The target was the PRD domain-containing protein of *Clostridium perfringens*.

Target sequence: MNELKKVTREFCNDDEFDILKQNIIKNFTLNNIVNHLTILNAEKVLDDVEYLVEQMEEHLSKPLLPASKVGLYVHLSCLIERLILKNEVQLIEDPVDFIEQHEDFINLVREIFSVVELNYSVEIPVSEIIYIFNYIENYL

Starting minibinder sequence: SKELRKALLKEAKEYVEEAEKKYKTPKELIEYALEEFKDSPEIQFAVNVVHANIGLYSKKEALIFVENMLFIYLLQEAEKQ

Here is the predicted structure of the unmutated complex.
Amino acid sequence: MNELKKVTREFCNDDEFDILKQNIIKNFTLNNIVNHLTILNAEKVLDDVEYLVEQMEEHLSKPLLPASKVGLYVHLSCLIERLILKNEVQLIEDPVDFIEQHEDFINLVREIFSVVELNYSVEIPVSEIIYIFNYIENYL
Amino acid sequence: SKELRKALLKEAKEYVEEAEKKYKTPKELIEYALEEFKDSPEIQFAVNVVHANIGLYSKKEALIFVENMLFIYLLQEAEKQ
């Protein structure tokens, strides 16, 4: 990587190099996820996940670190697959406290996911919203 | 680097295939990832979020997650060289 960084600096500034690295990481992640999903149109799901991540990033207090962003791609891809296969995560505990404390977050997720819910004829349950919250709460 | 990316992809895949044989549960796999990636605070942060919620992860999702963290780790290590 140091040798790649030296060559790239001859043609790119530091900001352009960071963009190039993030694109390499994103392309690896997307290609890897496609190979693991069991549903038809896995590539369409990844387009939807990219949209969801972009929308969620607009509401974060700080930018997602590359590892966290990749993890979110993986998480949301698996989440959408679960919804399509009707295999949603089951709640372990009563969600009443979460619902009361995080109504604004629930409303945000339902708004962002509305396009995906329409496209796949699915509804995101509170259990999956809690799962998303636990994943990204440190960026809110 | 197309050839560097291809080599890193091959290494990540082979490594995860070995981990899949050795670690049978999502928890075992994620605890392995915590130790393996301890030198990267960024990756440790992401892995700890998964660990805290491990009851919600299938082995499939955990494997995909670890494979992608390994790829990021290999890129970070290559930057240090």
């Amino acid at each position: 990587m140091n040798e790649l960084k030296k060559v790239t600096r001859e043609f790119c500034n530091d900001d352009e190099f960071d963009i190039l690295k993030q694109n390499i990481i994103k392309n690896f992640t997307l290609n890897n996820i496609v190979n693991h999903l069991t549903i038809l149109n896995a590539e369409k799901v990844l387009d939807d996940v990219e949209y969801l991540v972009e929308q969620m990033e607009e509401h974060l207090s700080k930018p997602l670190l590359p590892a966290s962003k990749v993890g979110l791609y993986v998480h949301l891809s698996c989440l959408i697959e679960r919804l399509i296969l009707k295999n949603e995560v089951q709640l372990i505990e009563d969600p009443v406290d979460f619902i009361e404390q995080h109504e604004d977050f629930i409303n945000l997720v339902r708004e962002i996911f509305s396009v995906v819910e329409l496209n796949y004829s699915v509804e995101i349950p509170v259990s999956e919203i809690i799962y998303i919250f636990n994943y990204i709460e440190n960026y809110l | 680097s197309k050839e560097l990316r291809k080599a890193l992809l091959k290494e990540a895949k082979e490594y995860v295939e070995e981990a899949e044989k050795k670690y049978k549960t999502p928890k075992e796999l994620i605890e392995y990832a915590l130790e393996e990636f301890k030198d990267s605070p960024e990756i440790q942060f992401a892995v700890n979020v998964v660990h805290a919620n491990i009851g919600l992860y299938s082995k499939k999702e955990a494997l995909i997650f670890v494979e992608n963290m390994l790829f990021i780790y290999l890129l970070q290590e290559a930057e240090k060289q």

All structures and effects on binding were predicted by computer rather than measured.

## Design 1: F65L/E79V

The starting binder served as the first template, the best design so far. In its helix 4, F65 rested on target G71, while E79 touched target M1 and formed a salt bridge with target K21. F65L/E79V was predicted to be a step back from the template. L65 only grazed G71, and V79 met target F17 instead of K21. Either the looser packing or the lost charge pair could have been responsible.

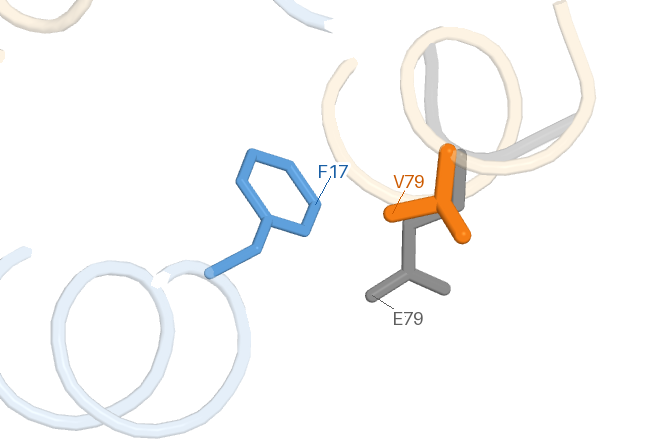
E79V near target F17, with the old binder laid onto the new pose (old side chain gray, new orange, target residues blue). Only one of the repeated predictions is pictured each time, with dashes for its possible hydrogen bonds; the text counts only contacts that most of the models share.

## Design 2: A46L/M69R

Binder A46, in helix 3, and M69, in helix 4, both lay against target A67, and M69 also reached target V70. Modelling A46L/M69R suggested far poorer binding. No reliable complex emerged. This small nonpolar patch may have had no room for leucine, no tolerance for a charge, or both.

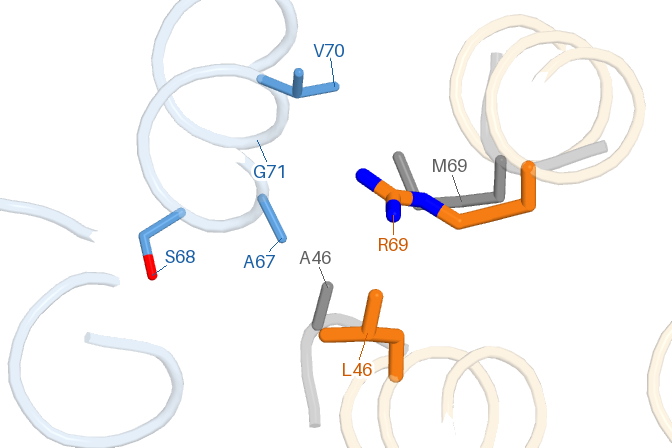
M69R and A46L with target A67, S68, V70 and G71.

## Design 3: L9E

Binder L9, in helix 1, touched target F28. For L9E, the prediction was an improvement, and this variant became the template. E9 still touched F28, so the contacts did not explain the gain. Glutamate may have suited a partly exposed site, resting its methylene groups on the ring and its charge in water.

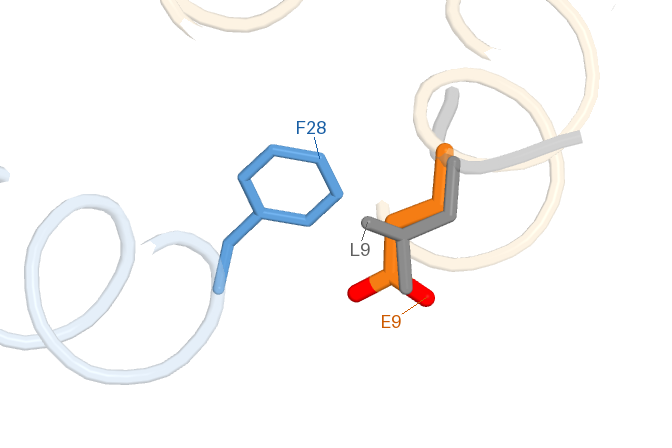
L9E beside target F28.

## Design 4: N68F

Binder N68, in helix 4, nestled against target F28, T29 and V70 and hydrogen-bonded to target T29 and N32. Predicted binding by the N68F variant trailed that of the template. The ring reached further, to target I33 and V74, but could not make those hydrogen bonds. Polar links from binder K60, E61 and E67 also disappeared, and the added packing apparently failed to compensate.

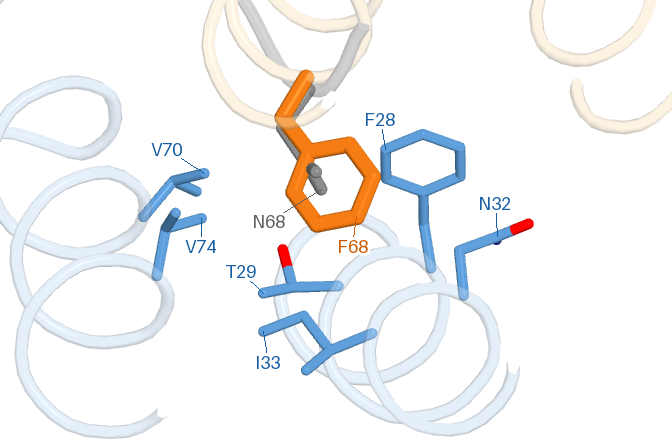
N68F among target F28, T29, N32, I33, V70 and V74.

## Design 5: E61K/E67P

In helix 4, binder E61 hydrogen-bonded to target H75, touched target C78 and paired with target R82, while binder E67 hydrogen-bonded to target N32. The E61K/E67P variant was expected to bind far worse, and could not be placed with confidence. Lysine may have repelled R82, and proline, lacking a backbone NH, may have distorted the helix.

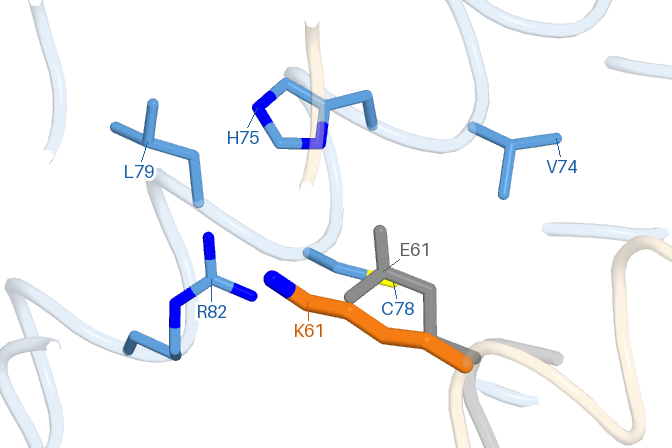
E61K laid onto the earlier design's pose, with target V74, H75, C78, L79 and R82.

## Design 6: L56A/N68S

Binder loop residue L56 touched target V89 and Y131, and binder N68 bonded to target T29 and N32. L56A/N68S gave essentially no predicted change, so the template was kept. A56 still touched Y131 and gained a backbone hydrogen bond to target R82, while S68 preserved the bond to N32. Both smaller residues seemed tolerable, although their effects could have cancelled.

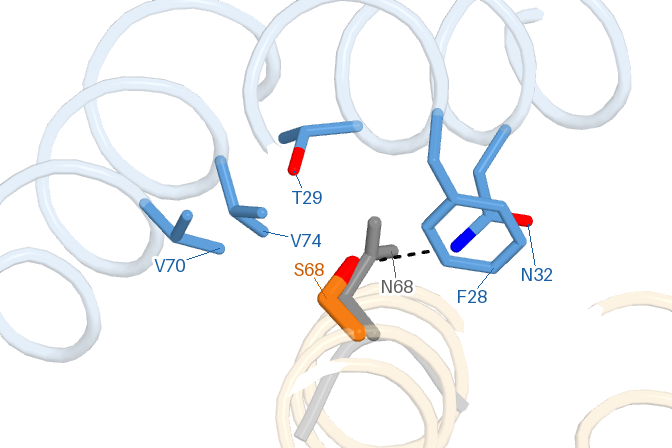
N68S with target F28, T29, N32, V70 and V74.

## Design 7: V49G/N68R

Binder V49, in helix 3, leaned on target Y135, and binder N68 sat against target F28, T29 and V70. Calculations on V49G/N68R pointed to much poorer binding, with no dependable arrangement of the chains. Glycine removed a packing group and may have loosened the helix, while arginine may have been too long for the site.

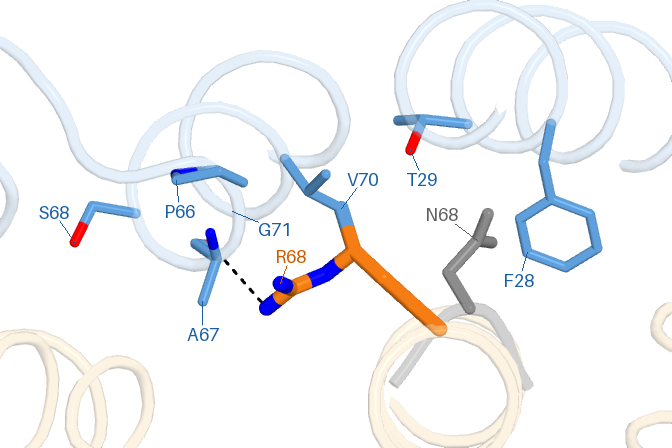
N68R with target F28, T29, P66, A67, S68, V70 and G71.

## Design 8: R5I/I72K

Binder R5, in helix 1, touched target I24, and binder I72, in helix 4, touched target I25, A67 and V70. The computed verdict on R5I/I72K was an improvement, and both edits entered the template. I5 stayed on I24, and K72 exchanged V70 for target P66. The binder loop gained contacts with target H75, S127 and E128, though binder F45 lost some. Isoleucine plausibly matched nonpolar I24 better, but neither edit was tested alone.

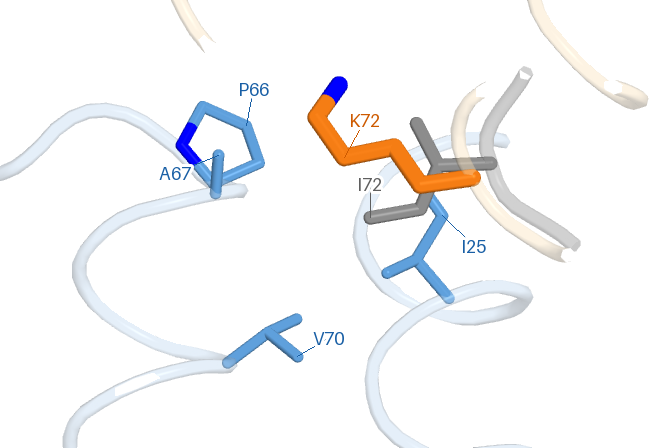
I72K with target I25, P66, A67 and V70.

## Design 9: L56K

Binder L56 now lay against target S127, E128 and Y131. Modelled binding by the L56K variant fell far behind that of the template. Its placement was uncertain, leaving no contacts to explain the drop. Despite the nearby acidic E128, this position seemed to prefer a nonpolar side chain.

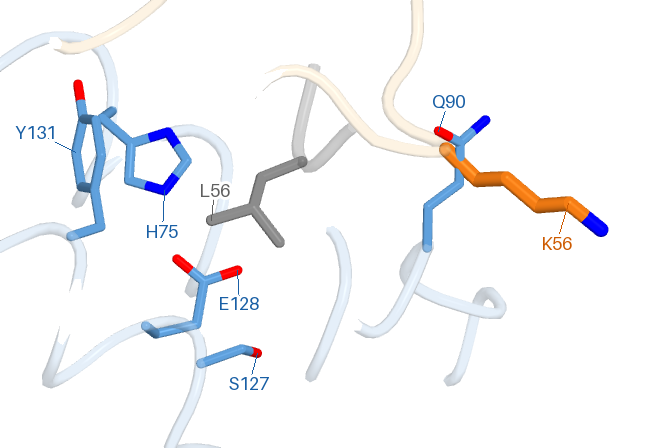
L56K laid onto the earlier design's pose, with target H75, Q90, S127, E128 and Y131.

## Design 10: Y15L

Binder Y15, in helix 1, made no consistent contact with the target. The Y15L variant was predicted to bind better and became the template. L15 had no regular partner either, but binder L4, E79 and Q81 gained contacts with target L4, F17 and M1, respectively, while some others lapsed. The effect was presumably indirect, perhaps through the packing of the binder's own helices.

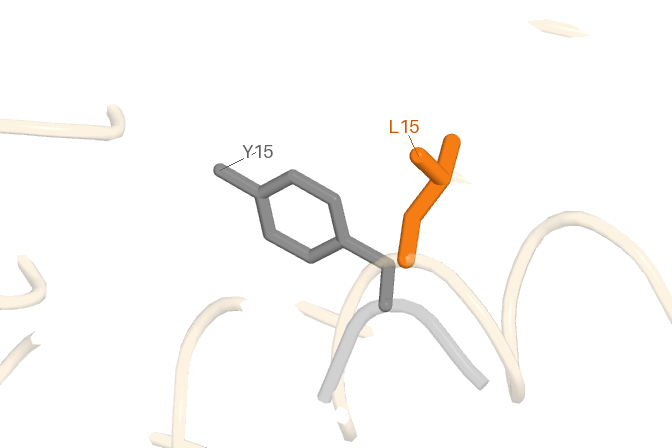
Y15L, with no target residue close enough to draw.

## Design 11: E61G

Binder E61 still engaged target H75, C78 and R82. E61G was a large predicted regression from the template, and yielded no trustworthy complex. This single edit isolated the importance of the glutamate, which probably lay in its hydrogen bond and salt bridge, although glycine could also have weakened helix 4.

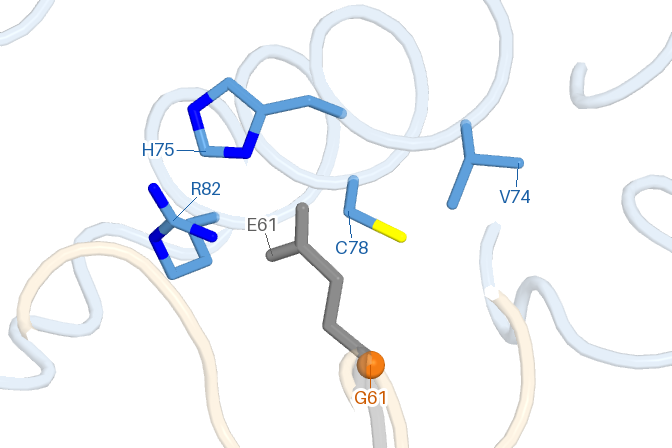
E61G laid onto the earlier design's pose, with target V74, H75, C78 and R82.

## Design 12: E42D/V49M

In helix 3, binder E42 lay along target L65, P66 and A67, bonding to the A67 backbone, and binder V49 touched target Y131, N134 and Y135. Modelling E42D/V49M suggested poorer binding. The shorter D42 kept the hydrogen bond but lost L65, while M49 traded Y131 and N134 for target N138. Either change in length might have disturbed the seating of the helix.

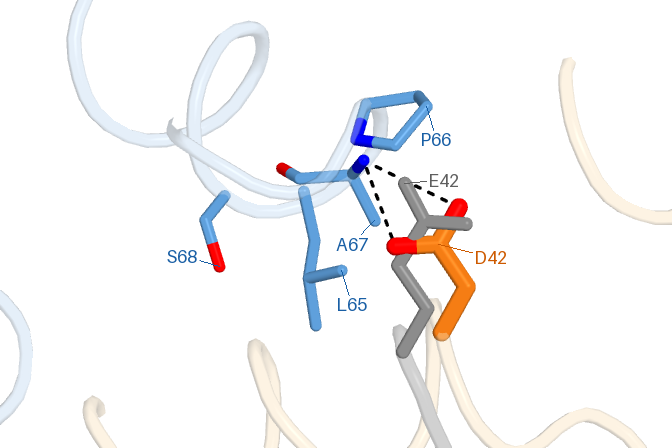
E42D with target L65, P66, A67 and S68.

## Design 13: L56A/Y57V

In the binder loop, L56 touched target E128 and Y131, while Y57 touched target H75 and Y131 and hydrogen-bonded to the latter. For L56A/Y57V, the prediction was severe impairment. A56 retained only Y131, and V57 merely brushed target Y135. Since L56A had been tolerated in design 6, shrinking both neighbours together may have left the loop too little bulk.

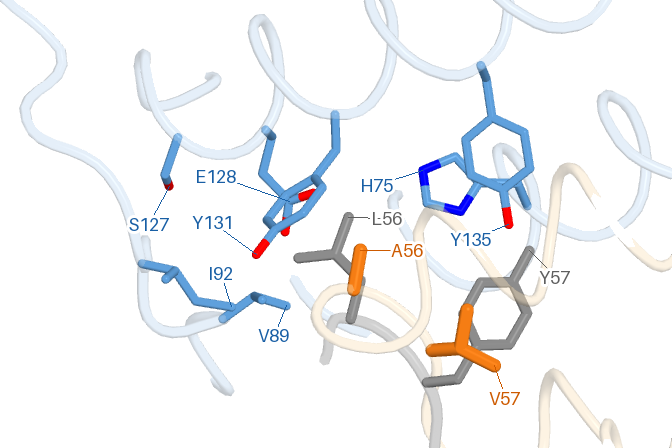
L56A and Y57V with target H75, V89, I92, S127, E128, Y131 and Y135.

## Design 14: Y57V/K60R

Binder Y57 contacted target H75 and Y131, and binder K60, in helix 4, touched target H36 and bonded to its backbone. Predicted binding by the Y57V/K60R variant surpassed that of the template, and both edits were carried forward. With L56 present, V57 settled against Y131. R60 kept the backbone bond and formed a salt bridge with target E81. Arginine's broad guanidinium group may have served both partners at once, though the credit could not be divided between the edits.

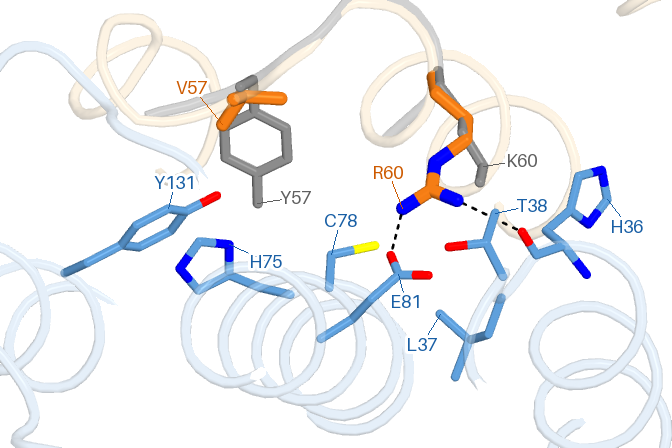
K60R and Y57V with target H36, L37, T38, H75, C78, E81 and Y131.

## Design 15: E9Q

Binder E9 rested on target F28. The E9Q variant was expected to bind about as well as the template, which was retained. Q9 made the same contact, suggesting that the negative charge was not essential here.

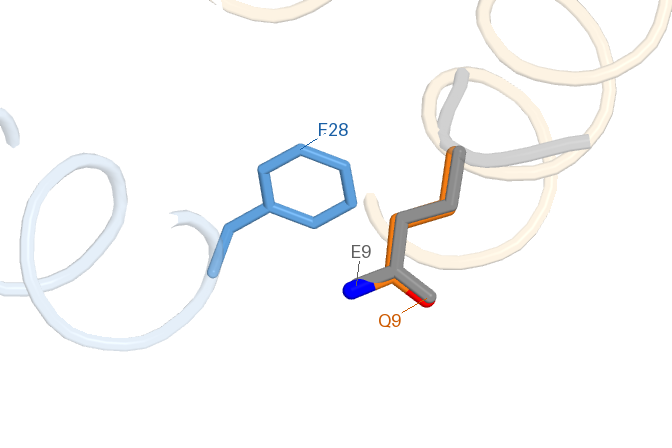
E9Q beside target F28.

## Design 16: R60S/A78E

Binder R60 linked target H36 and E81, and binder A78, at the other end of helix 4, touched target M1. R60S/A78E was computed to be a major setback. Neither new residue held a lasting contact, the binder shifted, and helix 3 lost packing against target Y131, N134 and Y135. Serine was probably too short to replace arginine, and glutamate may have been ill-suited to M1.

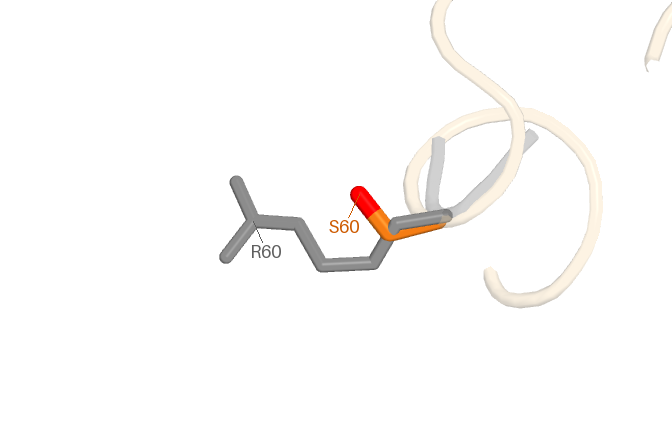
R60S, with the old binder laid onto the new pose and no target residue close enough to draw.

## The resulting binder

The best overall was design 14, which carried R5I/L9E/Y15L/Y57V/K60R/I72K and was predicted to bind far better than the start, with a confidently modelled interface.

Final sequence: SKELIKALEKEAKELVEEAEKKYKTPKELIEYALEEFKDSPEIQFAVNVVHANIGLVSKREALIFVENMLFKYLLQEAEKQ

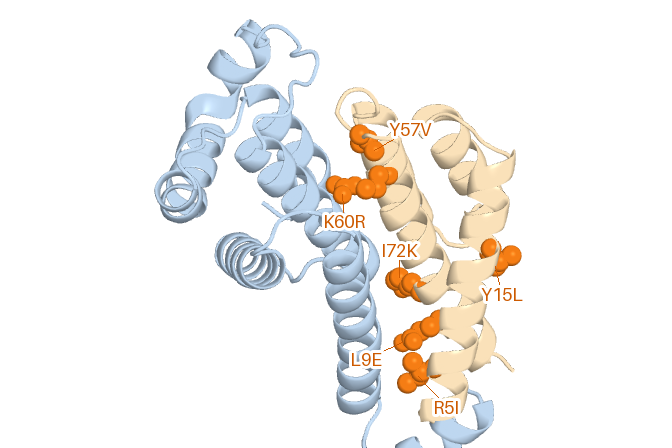
The final complex, with the target pale blue, the binder pale orange and side chains that differ from the start as orange spheres.

The predictions favored an interface carried by binder helix 4. Nonpolar I64, F65, M69, F71 and L75 covered the target around I24 to F28 and A67 to V74. Polar anchors accompanied them: arginine at binder position 60 for target H36 and E81, glutamate at 61 near target H75 and R82, a small hydrogen-bonding residue at 68 for target N32, and glutamate at 79 for target K21. Binder V49, L56 and V57 supplied nonpolar packing around target Y131, and binder E42 held the backbone of target A67. In helix 1, glutamate or glutamine was favored at 9 and leucine at 15, while isoleucine at 5 was favored together with lysine at 72.

The predictions disfavored removing the acid at binder position 61, placing lysine at 56, adding bulk at 68, and shrinking 56 and 57 together. Paired edits also cautioned, less specifically, against shortening 60, crowding or charging positions 46 and 69, and putting glycine or proline in the contacting helices.